# A minibinder for endoribonuclease YbeY

The target is endoribonuclease YbeY from Geobacter metallireducens.

Target sequence: MKVAIANRQRRHPIGTPRLRKVAERILSALGYPDSELSVVITGDLGIRRVNREYLHKDRPTNVISFAMAEGEFGALNPAMLGDVIISADTAAREAEEGGVSFWSRLCFLLLHGILHITGYDHERSGEAEARRMEAKEREIFAILEREGLV

Starting binder sequence: SMEERRQRAAELVVNRFRKILAMLRDAKPKMDPEDFKMLARMTIMYLKILYYFHGSEKIKELIDQVEALLN

Structure prediction before any mutation:
């Protein structure tokens, strides 16, 4: 299992070794013990610039996910899941609004991003698929909590 | 260290896209030309986003190499 995390912001302290362990546990729980994942932690400005310049959206999003496990790429390298890009500024804001810790919200956004790249996509599949994704989020987040990772 | 972790992340990206570049080269004569163009353009967009975050010159080289497949 190869999980690499690049922290590209300094406004919010990130325990990168701890976050890598969380990502590895999520992948193991999903049945991807030998997969590769790249995670970038950035800020709202970084995500908004990418959205504007490359994705033709002009608003911050909490997560950008690139799935490599599907389509023609998936057949050629099934071990590579893709990339998850997270705004720590958004994580902090959502944590405050939701009355949870920054760490808890950051780990949730990571889980959400990983589920997107492993084939859970509620925007594409309607209400039943959204409920499946939400159920899986609850299941795995509860594992993270029970094991003291969150 | 933070610099070492950043370097490992960039190396993982570079190694992944070297394999994808080889795949694109093999696929080009076998795919419908418009399908190949779309795949290559999506790959370039993806690499540009990763270059923005990682800053690795090796990622920039990969962008140039995929762009060359469109000519």
């Amino acid at each position: 299992m190869k999980v690499a995390i690049a922290n590209r912001q300094r406004r919010h302290p990130i325990g990168t070794p701890r976050l890598r362990k969380v990502a590895e546990r999520i992948l193991s729980a999903l049945g991807y013990p030998d997969s590769e994942l790249s995670v970038v932690i950035t800020g709202d400005l970084g995500i908004r610039r990418v959205n504007r310049e490359y994705l033709h959206k002009d608003r911050p999003t909490n997560v950008i996910s690139f799935a490599m496990a599907e389509g023609e790429f998936g057949a050629l390298n099934p071990a590579m899941l893709g990339d998850v890009i997270i705004s720590a500024d958004t994580a902090a804001r959502e944590a405050e609004e939701g009355g949870v810790s920054f760490w808890s919200r950051l780990c949730f956004l990571l889980l959400h991003g990983i589920l997107h790249i492993t084939g859970y996509d509620h925007e594409r599949s309607g209400e039943a698929e959204a409920r499946r994704m939400e159920a899986k989020e609850r299941e795995i987040f509860a594992i993270l909590e029970r094991e003291g990772l969150v | 260290s933070m610099e070492e972790r950043r370097q490992r992340a960039a190396e993982l990206v570079v190694n992944r896209f070297r394999k994808i570049l080889a795949m694109l080269r093999d696929a080009k004569p076998k795919m419908d030309p418009e399908d190949f163009k779309m795949l290559a353009r999506m790959t370039i967009m993806y690499l540009k986003i990763l270059y923005y975050f990682h800053g690795s010159e090796k990622i920039k080289e990969l962008i140039d190499q995929v762009e060359a497949l469109l000519n």

All structures and outcomes here are computed predictions, with no laboratory measurement behind them.

## Along the target's strands

Binder L50, in helix 2, rests against target D83. How does L50->K compare in affinity with the template, meaning the best design so far?

Prediction: It falls short of the template, here the starting sequence. No reliable binding arrangement emerges, but burying a long, charged side chain may be costly.

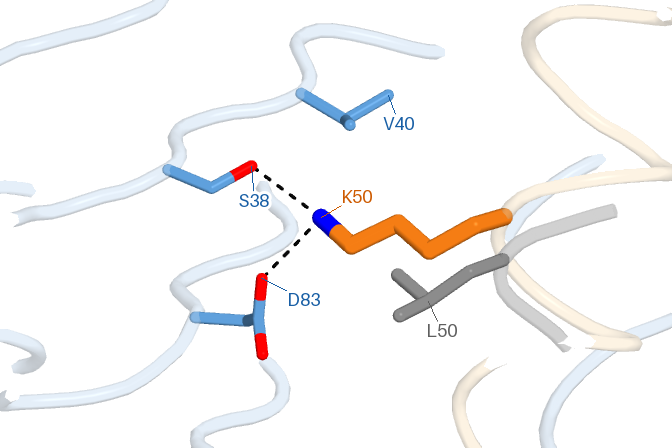
L50->K near target S38, V40 and D83, with the old side chain gray, the new one orange and target residues blue. Each close-up shows one of several predicted models, with close polar atoms joined by dashes; the text goes by what most predictions agree on, which may be fewer bonds.

Binder L12, in helix 1, lies against target K2 and A4. Would L12->F bind any differently?

Prediction: No, essentially no differently. The ring keeps both contacts and reaches target E36, L37 and S38, yet the wider footprint brings no clear gain. Leucine stays.

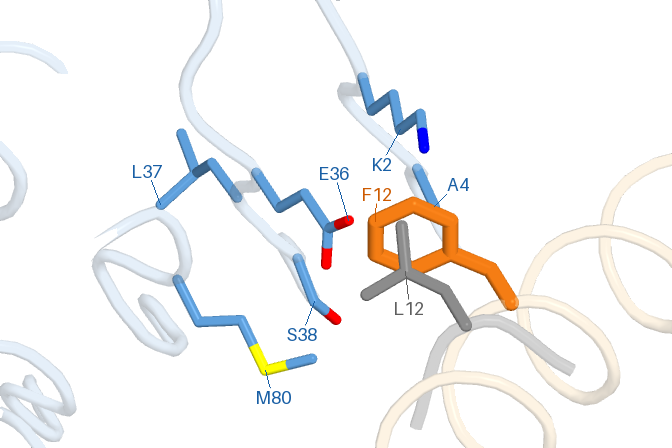
L12->F beside target K2, A4, E36, L37 and S38.

Binder H54, in helix 2, only grazes target A6, R8, S38 and V40. What does H54->M do to binding?

Prediction: It has no appreciable effect. Methionine just brushes target S38 and V40, suggesting that neither side chain contributes much. Histidine stays.

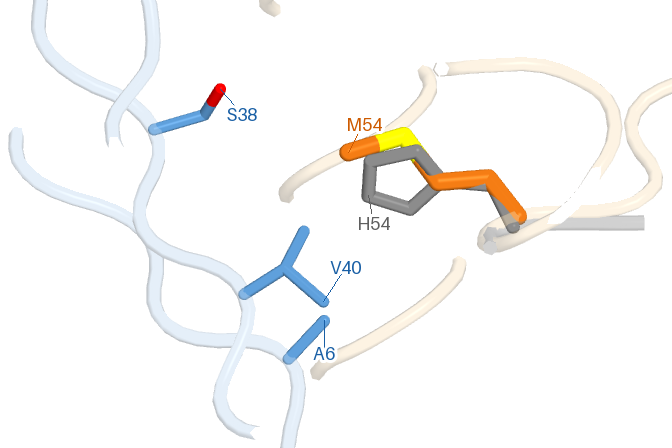
H54->M near target A6, S38 and V40.

Binder V13, in helix 1, makes faint contact with target S38 and D83. In what direction, if any, would V13->L move binding?

Prediction: Downward, so valine stays. The design cannot be placed confidently on the target; perhaps the larger leucine crowds the interface.

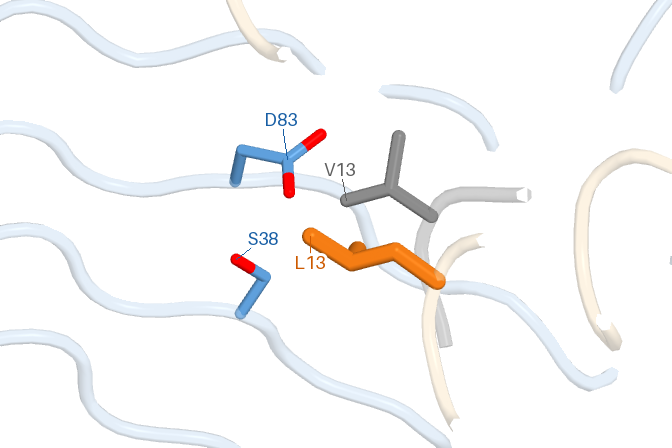
V13->L near target S38 and D83.

## The binder's second helix and its neighbours

Binder F53 nestles among target V40, T42, G46, V50 and I85, and makes a backbone hydrogen bond to target R8. How would F53->D affect complex formation?

Prediction: Complex formation is strongly disfavoured, with no dependable structure. Aspartate probably leaves a largely nonpolar pocket unfilled while bringing a charge into it.

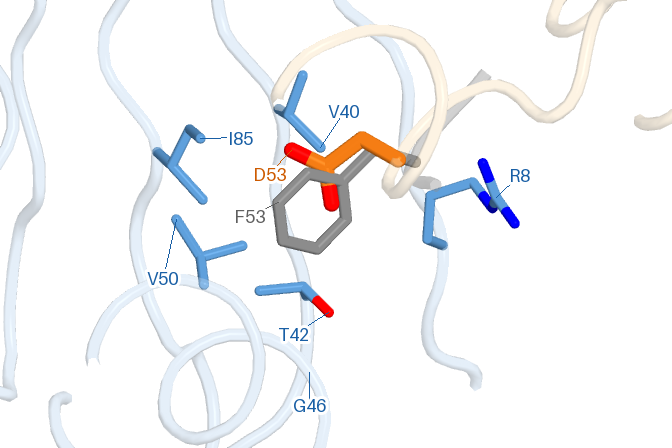
F53->D among target R8, V40, T42, G46, V50 and I85.

Binder V13 skims target S38 and D83, binder M45 meets target Y54, and binder Y52 covers target G46, R49 and V50. How does V13->T/M45->F/Y52->R compare with the template in affinity?

Prediction: It falls short, and its contacts are uncertain. The new arginine might repel target R49, but no single replacement can be blamed.

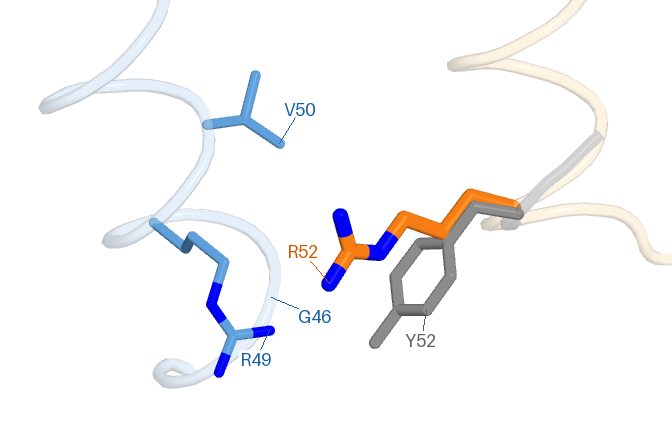
Y52->R beside target G46, R49 and V50.

Binder I49 sits against target V50, Y54 and F66. Would I49->Y bind any differently?

Prediction: Yes, far more weakly. No trustworthy complex emerges. A bulky ring with a polar tip plausibly fits this hydrophobic cluster less well than compact isoleucine.

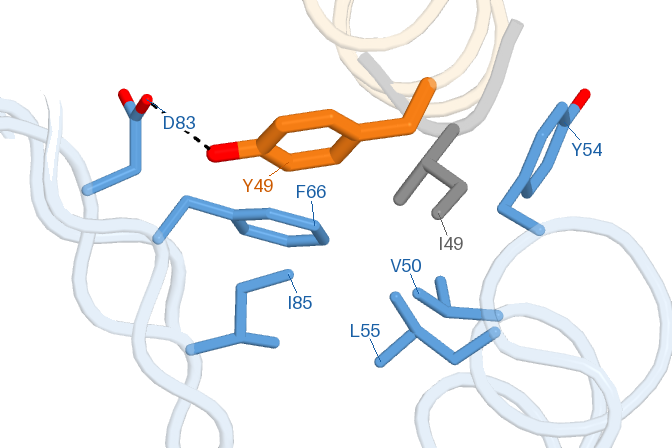
I49->Y near target V50, Y54, L55 and F66.

Binder R16, in helix 1, touches target M80, hydrogen-bonds to the target's G82 backbone and forms a salt bridge with target D83. Binder M23 meets target F73 and L76, and binder M45 meets target Y54. What does R16->E/M23->F/M45->W do to binding?

Prediction: It impairs binding, and the starting sequence remains the template. The bound arrangement is unclear. Glutamate may repel target D83, though either new aromatic ring could also be responsible.

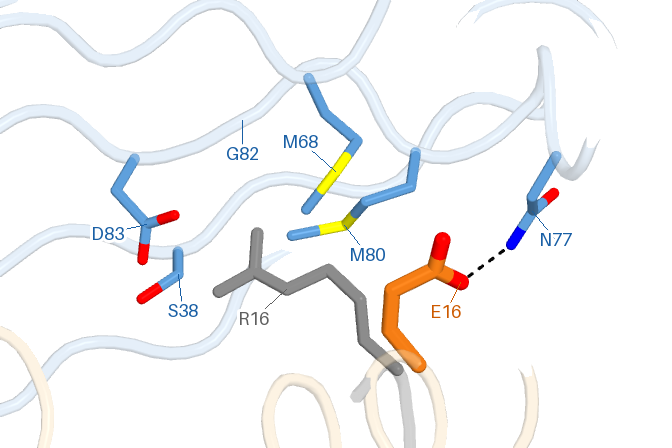
R16->E near target M80, G82 and D83.

## The loop at target R8 and the helix at target F73

Binder R6, in helix 1, lies close to the similarly charged target R8. In what direction, if any, would R6->N move binding?

Prediction: Sharply upward, and this design becomes the template. Asparagine rests on target A6 and hydrogen-bonds to the backbone of target N7, which binder M2 now also touches. The gain likely comes from trading charge repulsion for a short, neutral hydrogen-bonding group.

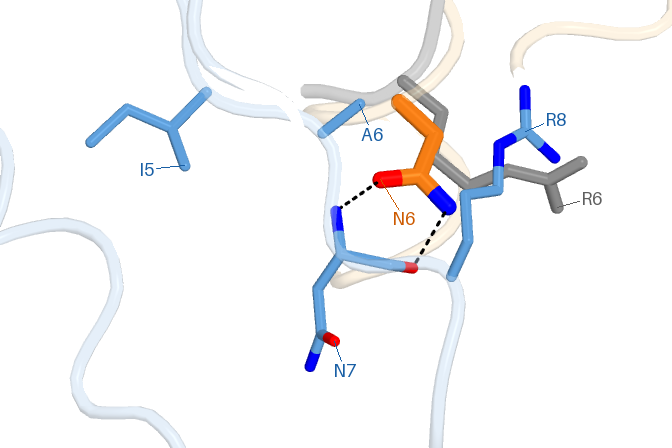
R6->N beside target I5, A6, N7 and R8.

Binder M42, in helix 2, leans on target F73. How would M42->Y affect complex formation?

Prediction: Complex formation is favoured, so Y42 joins N6 in the template. Tyrosine keeps the contact with target F73, and binder M45 gains one with target L55. Pairing two aromatic rings may improve the fit.

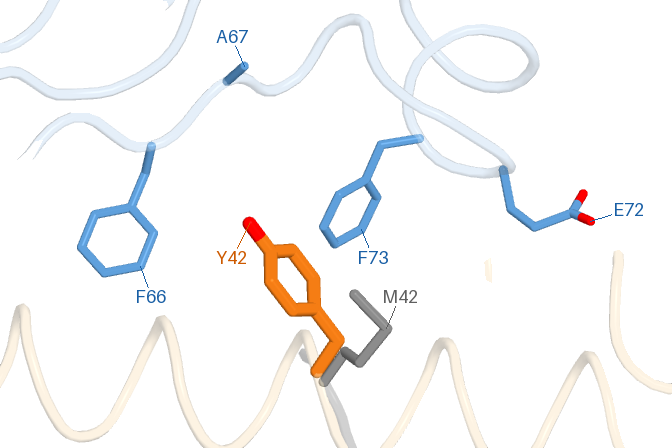
M42->Y near target F66, A67, E72 and F73.

## Around target D83

Binder L50 still rests against target D83. How does L50->K compare in affinity with the updated template?

Prediction: It falls far short. Lysine forms a salt bridge with target D83 and a hydrogen bond with target S38, while binder Y52 and H54 lose contact with target G46 and V40, respectively. The new bonds may not repay the cost of stripping water from lysine's charge.

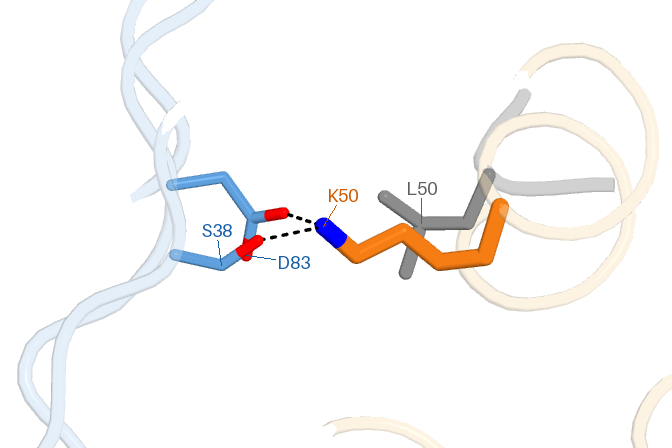
L50->K beside target S38 and D83.

Binder R16 touches target M80 and pairs with target D83. Binder Y46 lies against target F66, M68 and D83, hydrogen-bonding to that aspartate and the F66 backbone. Binder L50 also touches the aspartate. Would R16->M/Y46->R/L50->H bind any differently?

Prediction: Yes, far more strongly, and all three replacements enter the template. Binder M16 spreads across target K2, E36, L37 and M80. Binder R46 lies on target F66 and takes over the salt bridge to target D83, to which binder H50 hydrogen-bonds. Elsewhere, binder K19 pairs with target E36, while binder M45 and Y52 lose some packing. Supplying the positive charge from helix 2 may free position 16 for nonpolar contacts, but the credit belongs to the set.

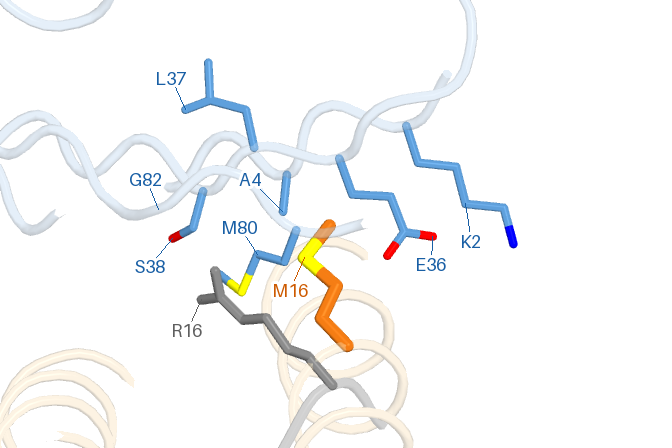
R16->M among target K2, E36, L37 and M80.

## The binder's N-terminal end and the middle of helix 2

Binder R5, in helix 1, lies over target T16 and P17. What does R5->L do to binding?

Prediction: It has essentially no effect, so arginine stays. Leucine only skims target I5, T16, P17 and R20, suggesting that close packing here matters little.

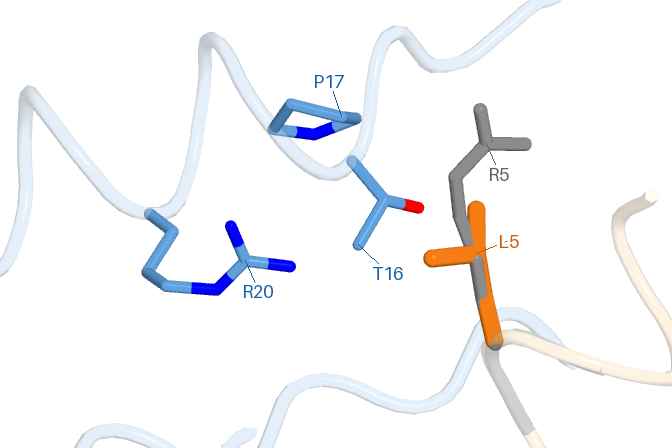
R5->L near target T16, P17 and R20.

Binder H50 hydrogen-bonds to target D83. In what direction, if any, would H50->T move binding?

Prediction: Binding stays about where it is, and the template keeps histidine. Threonine hardly reaches target D83, so that hydrogen bond appears dispensable.

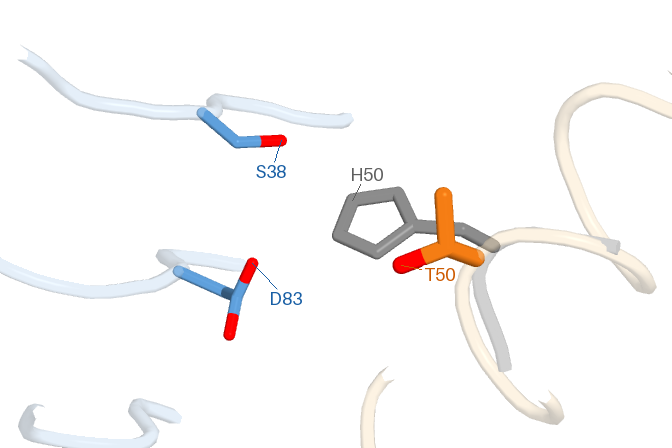
H50->T near target S38 and D83.

Binder M2, at the start of helix 1, touches target N7 and R10. How would M2->Q affect complex formation?

Prediction: Complex formation is essentially unaffected, so methionine stays. Glutamine retains only the contact with target N7, while binder H54 gains a hydrogen bond to target R8. These changes may be minor or may offset each other.

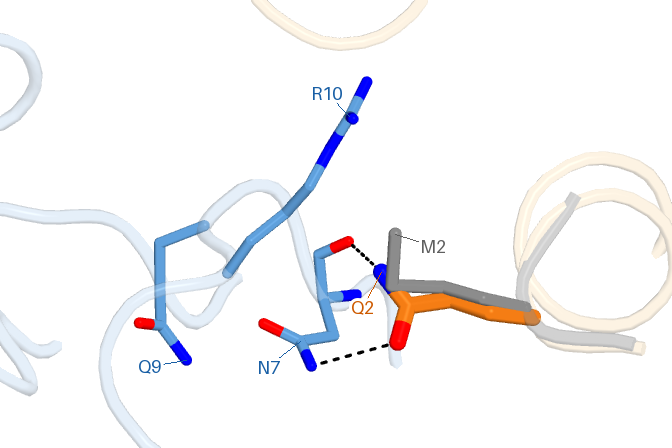
M2->Q beside target N7, Q9 and R10.

In this template, binder Y42 rests on target F66 and hydrogen-bonds to target E70 and the target's A67 backbone. Binder M2 meets target N7 and R10, and binder H50 bonds to target D83. How does M2->Q/Y42->H/H50->L compare in affinity?

Prediction: It matches the template closely and is not carried forward. Binder H42 keeps the contacts with target F66 and A67, binder Q2 touches target N7, and binder L50 grazes target S38, V40 and D83. The lost hydrogen bonds seem inessential, although new packing between binder M38 and target F73 could compensate.

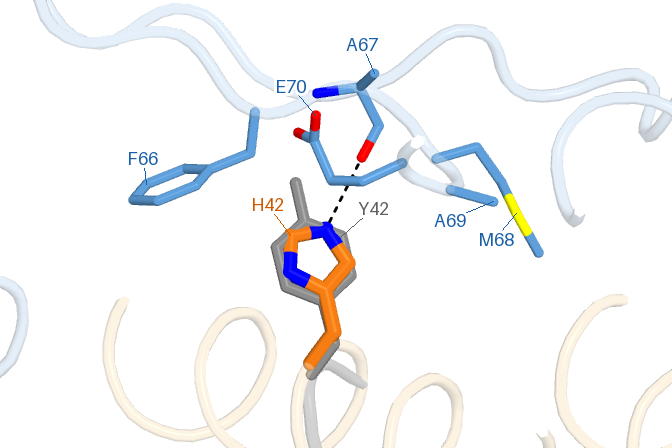
Y42->H near target F66, A67 and E70.

## The whole interface

The best design overall carries R6->N/R16->M/M42->Y/Y46->R/L50->H. Its interface is modelled with confidence, and it is predicted to bind far better than the starting sequence.

Final binder sequence: SMEERNQRAAELVVNMFRKILAMLRDAKPKMDPEDFKMLARYTIMRLKIHYYFHGSEKIKELIDQVEALLN

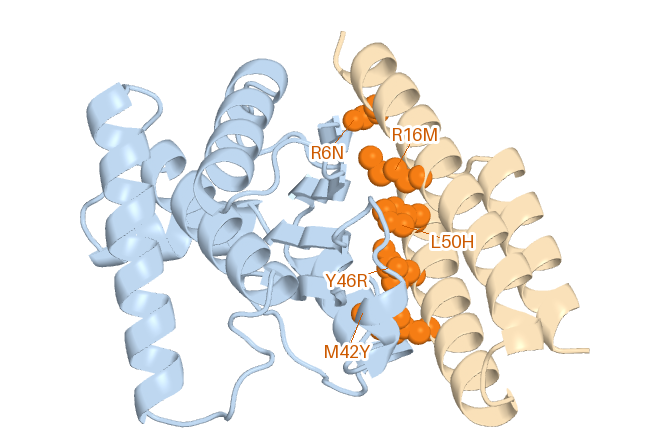
The final complex, with the target pale blue, the binder pale orange and side chains that differ from the start as orange spheres.

The predictions favour hydrophobic anchors on binder helix 2: compact I49 against target V50, Y54 and F66, and aromatic F53 in the pocket lined by target V40 and I85. At binder position 42 they prefer tyrosine to methionine. On helix 1 they favour a short, neutral hydrogen-bonding residue at position 6 and the small valine at 13. Around target D83, they favour binder M16, R46 and H50 as a set, combining nonpolar packing with a salt bridge, although threonine serves about equally well at 50.

Binder positions 2, 5, 12 and 54 tolerate the replacements tried, without clear gain. The predictions argue against arginine at 6, leucine at 13, tyrosine at 49, aspartate at 53 and lysine at 50, even when that lysine forms a salt bridge.